The surface we set out to cover, on guanyl-specific ribonuclease St from Saccharopolyspora erythraea, consisted mostly of loops. It was rich in glutamate and arginine, with a histidine and a tyrosine side by side.

Here is the target: EAPCGDTSGFEQVRLADLPPEATDTYELIEKGGPYPYPEDGTVFENREGILPDCAEGYYHEYTVKTPSGDDRGARRFVVGDGGEYFYTEDHYESFRLTIVN

And here is our starting design, a helical minibinder of 94 residues: SMLERIIEKMSQEELRAEMEIVAAEMAEIIKKLKKQPENLDDTYTLKRLVRYFRALKKYAKGVEDLMEAFEEAKKALEEYEKRYAEHAARKAQQ

All structures and binding effects came from a computer model, not from measurement. Each variant was built on and compared with the best design so far, the reference, and every replacement was in the binder.

## Variant 1: L40R

We began with L40R in helix 3. The starting design could not be placed reliably on the target, so the leucine's partners were unknown. Predicted binding moved neither up nor down. The arginine variant was just as hard to place, and we kept the start.

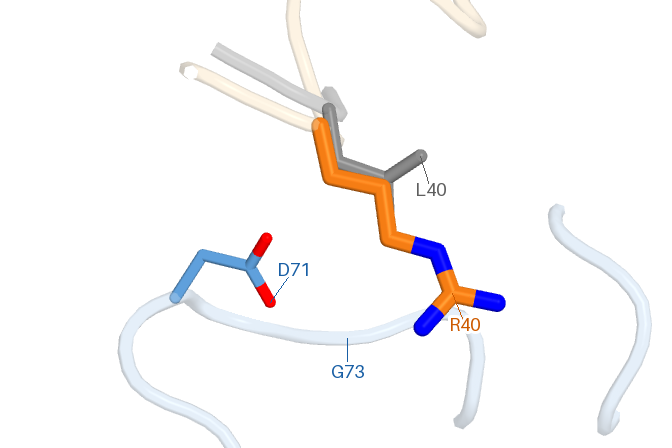
L40R near target D71 and G73, with the old side chain gray, the new one orange and target residues blue. In every panel, a dashed line is a polar contact in that particular model; the discussion ignores those that don't recur across predictions.

## Variant 2: M2Q, Y44N, Y84H

Next came M2Q, Y44N and Y84H, in helices 1, 3 and 4, again with no known earlier contacts. The model reported essentially unaltered binding. Q2 grazed target A2 and I50, N44 rested against target H91, and H84 found no lasting partner. These light contacts apparently added little, and the reference stayed.

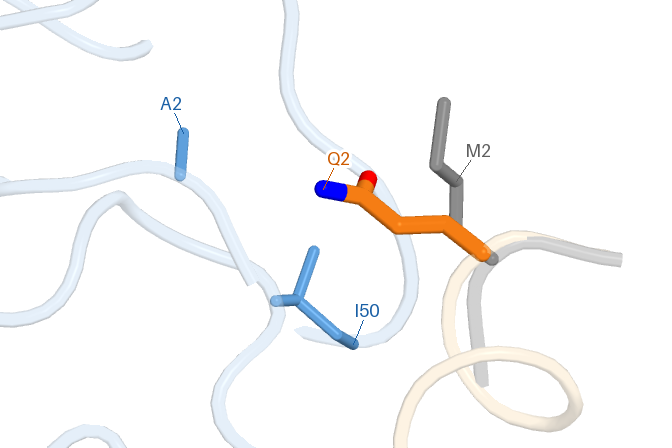
M2Q near target A2 and I50, with the old binder overlaid on the new pose.

## Variant 3: I21K, H87Y

Still without a dependable starting pose, we combined I21K in helix 2 with H87Y in helix 4. With both in place, the binder was predicted to outperform the reference, and succeeded it. K21 formed a salt bridge with target E45, despite the target's positive R47 nearby, while Y87 hydrogen-bonded to target D70. Either pairing with an acidic side chain could have helped.

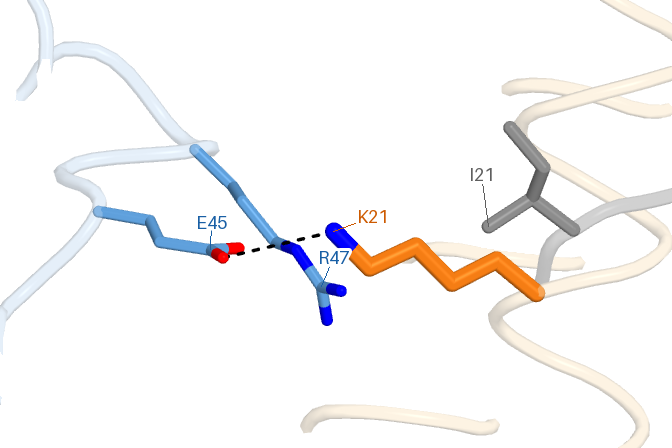
I21K with target E45 and R47.

## Variant 4: I6M, Y52R, K91Q

Before I6M, Y52R and K91Q, I6 lay against target E1, Y52 lay against target R47, and K91 paired with target D70. Modelled engagement waned, and we dropped the variant. No trustworthy pose remained. An arginine facing another arginine, or the loss of the lysine's charge, might have been responsible.

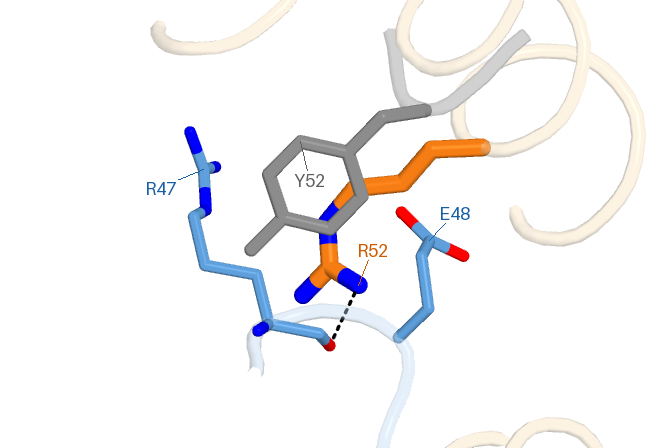
Y52R with target R47 and E48.

## Variant 5: I6S, L40G, Y44S

Here we tried I6S, L40G and Y44S. I6 had touched target E1, the L40 backbone had hydrogen-bonded to target D71, and Y44 had leaned on target H91. The computed change was a large decrease in binding, so the reference stood. The binder's placement became uncertain. Shrinking three side chains probably removed packing, and glycine may have loosened helix 3.

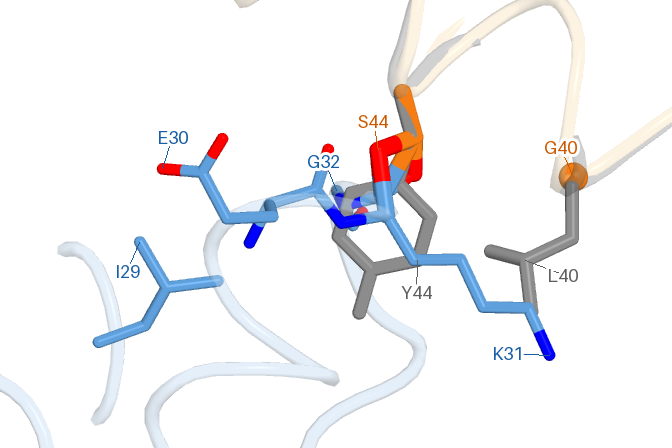
Y44S and L40G with target I29, E30, K31 and G32, with the old binder overlaid on the new pose.

## Variant 6: I6K, N39S, Y44L

Then came I6K, N39S and Y44L. I6 and Y44 still met target E1 and H91, while N39, in a binder loop, brushed target D71. Per the model, binding moved sharply upward, and this became the reference.

K6 hydrogen-bonded to the backbone of target N46, S39 bonded to target D71, and L44 sat against target H91. The backbone of binder D41 also gained hydrogen bonds to target D71 and H91, suggesting a closer fit. This variant alone could not tell us which replacement mattered.

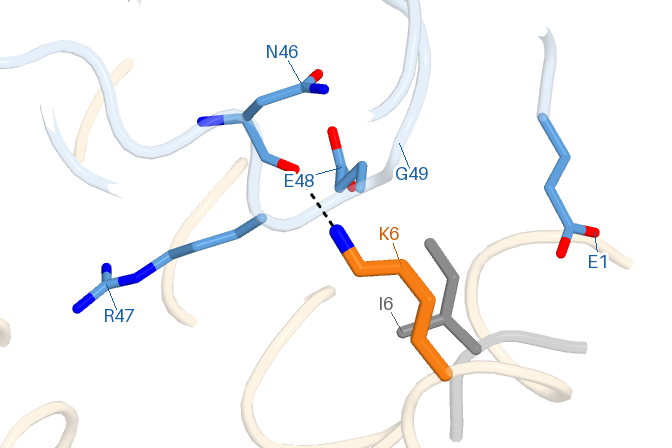
I6K with target E1, N46, R47, E48 and G49.

## Variant 7: M2H, R48M

M2H and R48M changed a methionine touching target E1 and a helix 3 arginine that formed a salt bridge with target E48. That arginine also lay against target Y92 and hydrogen-bonded to its backbone. The model reported severely impaired binding, and we kept neither replacement.

H2 hydrogen-bonded to target E1 and G49, but M48 only skimmed target E48. Losing the arginine's charge and hydrogen bonding plausibly outweighed new salt bridges elsewhere, although the histidine may have shared the blame.

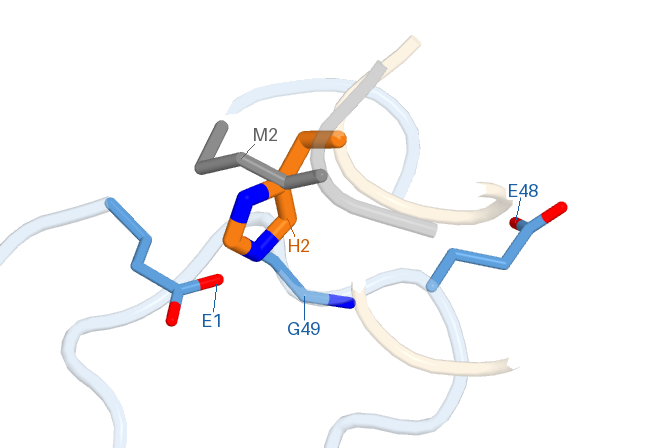
M2H with target E1, E48 and G49.

## Variant 8: I30V, Y87R

We next paired I30V with Y87R. I30 had no regular target partner, and Y87 hydrogen-bonded to target D70. So altered, the binder was predicted to underperform the reference, and was set aside. R87 made a salt bridge with target D70, but hydrogen bonds from binder S39 and D41 to target D71 and H91 disappeared. Perhaps the new pairing came at the expense of the fit nearby.

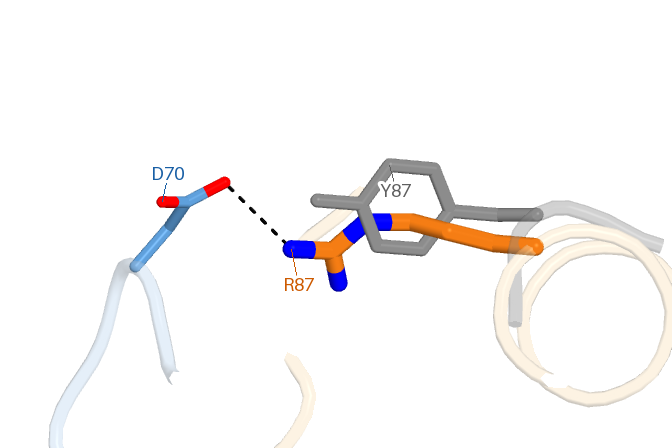
Y87R with target D70.

## Variant 9: E38Y

E38Y replaced a loop glutamate that had no stable contact with the target. Predicted engagement persisted about unchanged. The tyrosine found no partner either, which probably explained the tie, although binder K21 lost its salt bridge with target E45. We retained the glutamate.

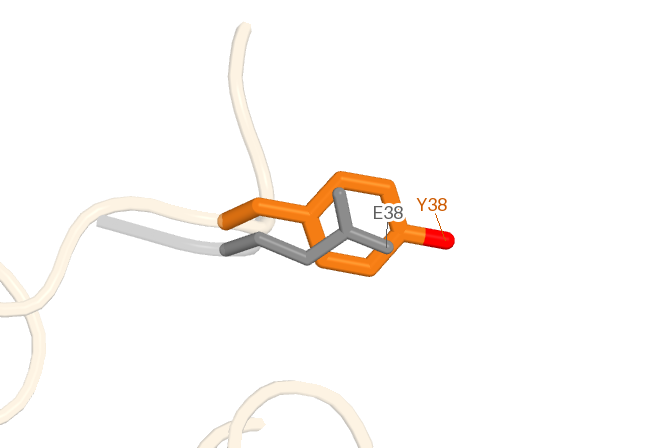
E38Y, with no target residue close enough to draw.

## Variant 10: S39N

S39N restored the original asparagine where serine had hydrogen-bonded to target D71. The computed change in binding was negligible. N39 rested against that aspartate without the hydrogen bond, suggesting that the bond was dispensable. Serine stayed in the reference.

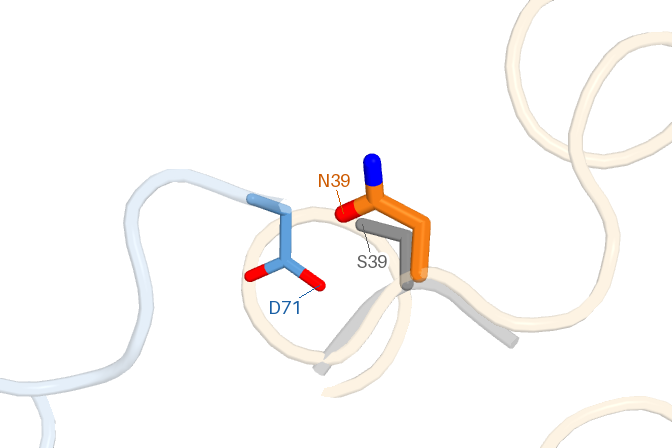
S39N with target D71.

## Variant 11: L44Y

L44Y put tyrosine back where leucine lay against target H91. Modelled binding moved steeply downward, so we kept leucine. Y44 touched both D90 and H91 of the target, yet binder S39, D41 and R48 lost interactions with target D71, R72 and E48, respectively. The larger ring probably kept its neighbours from seating properly. This pointed to Y44L as the main contributor in variant 6.

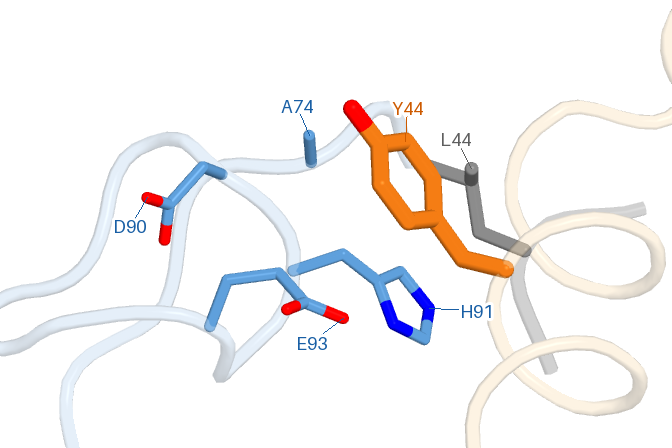
L44Y with target A74, D90, H91 and E93.

## Variant 12: K6I

K6I returned isoleucine to helix 1, where lysine had hydrogen-bonded to the backbone of target N46. The model reported improved binding, giving us a new reference. I6 made only glancing contact with target R47, E48 and G49, too little to explain the gain. Removing a positive charge near that arginine may have helped.

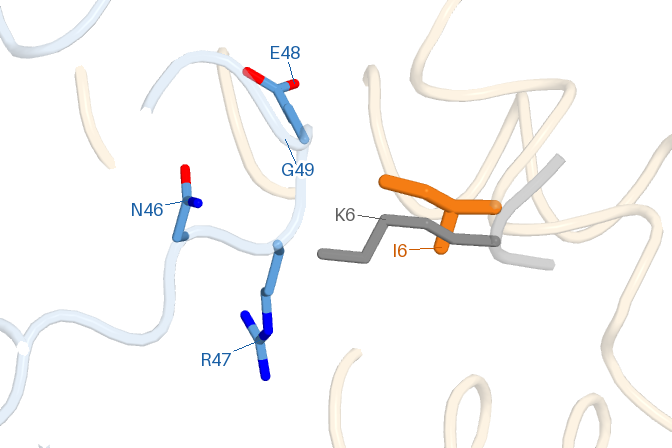
K6I with target N46, R47, E48 and G49.

## Variant 13: R5N, R48I

R5N and R48I removed two arginines. R5 had scarcely reached target E1, whereas R48 formed salt bridges with target E48 and E93 and held target Y92. With these replacements, the binder fell short of the reference in the prediction, and we discarded it. N5 remained marginal, and I48 merely brushed the arginine's former partners. As in variant 7, position 48 was the likelier cause, though it was never changed alone.

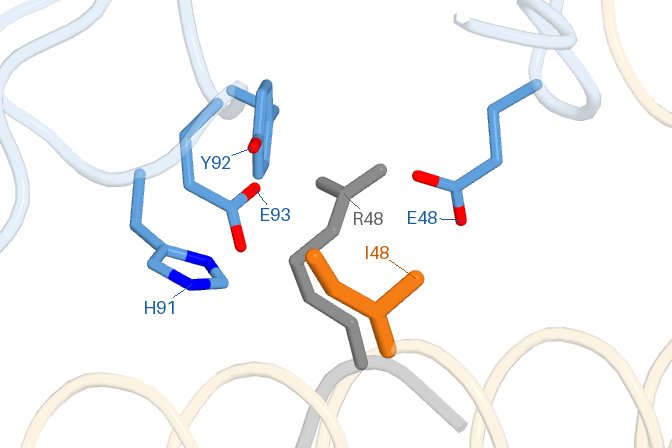
R48I with target E48, H91, Y92 and E93.

## Variant 14: E25K

E25K reversed the charge of a helix 2 glutamate paired with target R47. Predicted engagement weakened, and the reference held. K25 now placed a positive charge beside that arginine, and binder E18 and K21 lost their salt bridges with target R47 and E45. Repulsion probably unsettled this whole network.

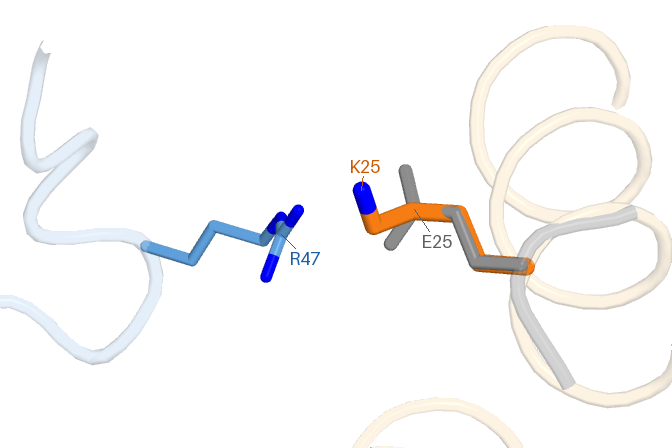
E25K with target R47.

## The best design and its interface

Variant 12 was the best overall, with far better predicted binding than the start. It carried I21K, N39S, Y44L and H87Y.

Here is its sequence: SMLERIIEKMSQEELRAEMEKVAAEMAEIIKKLKKQPESLDDTLTLKRLVRYFRALKKYAKGVEDLMEAFEEAKKALEEYEKRYAEYAARKAQQ

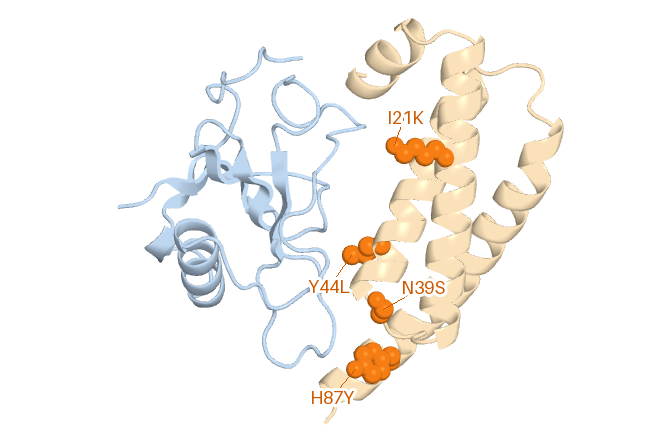
The final complex, with the target pale blue, the binder pale orange and side chains that differ from the start as orange spheres.

So what did this target want from a binder? Most clearly, the predictions favored a compact hydrophobic leucine at 44, against target H91, and a negative charge at 25, joining binder E18 at target R47. They preferred isoleucine to lysine at 6 and, less certainly, arginine at 48, which shared target E48 and E93 with binder R51. Binder K21 and Y87 helped when introduced together, though only K21 kept clear contacts in the final model.

Around these, binder D41 paired with target R72 and R76, the L40 backbone bonded to target D71, and binder Y52 lay against target R47. Binder positions 38 and 39 tolerated the alternatives tried. The predictions argued against a bulky tyrosine at 44 and a positive charge at 25 and, from combined replacements only, against an uncharged residue at 48, arginine at 52, or trimming 6, 40 and 44 together.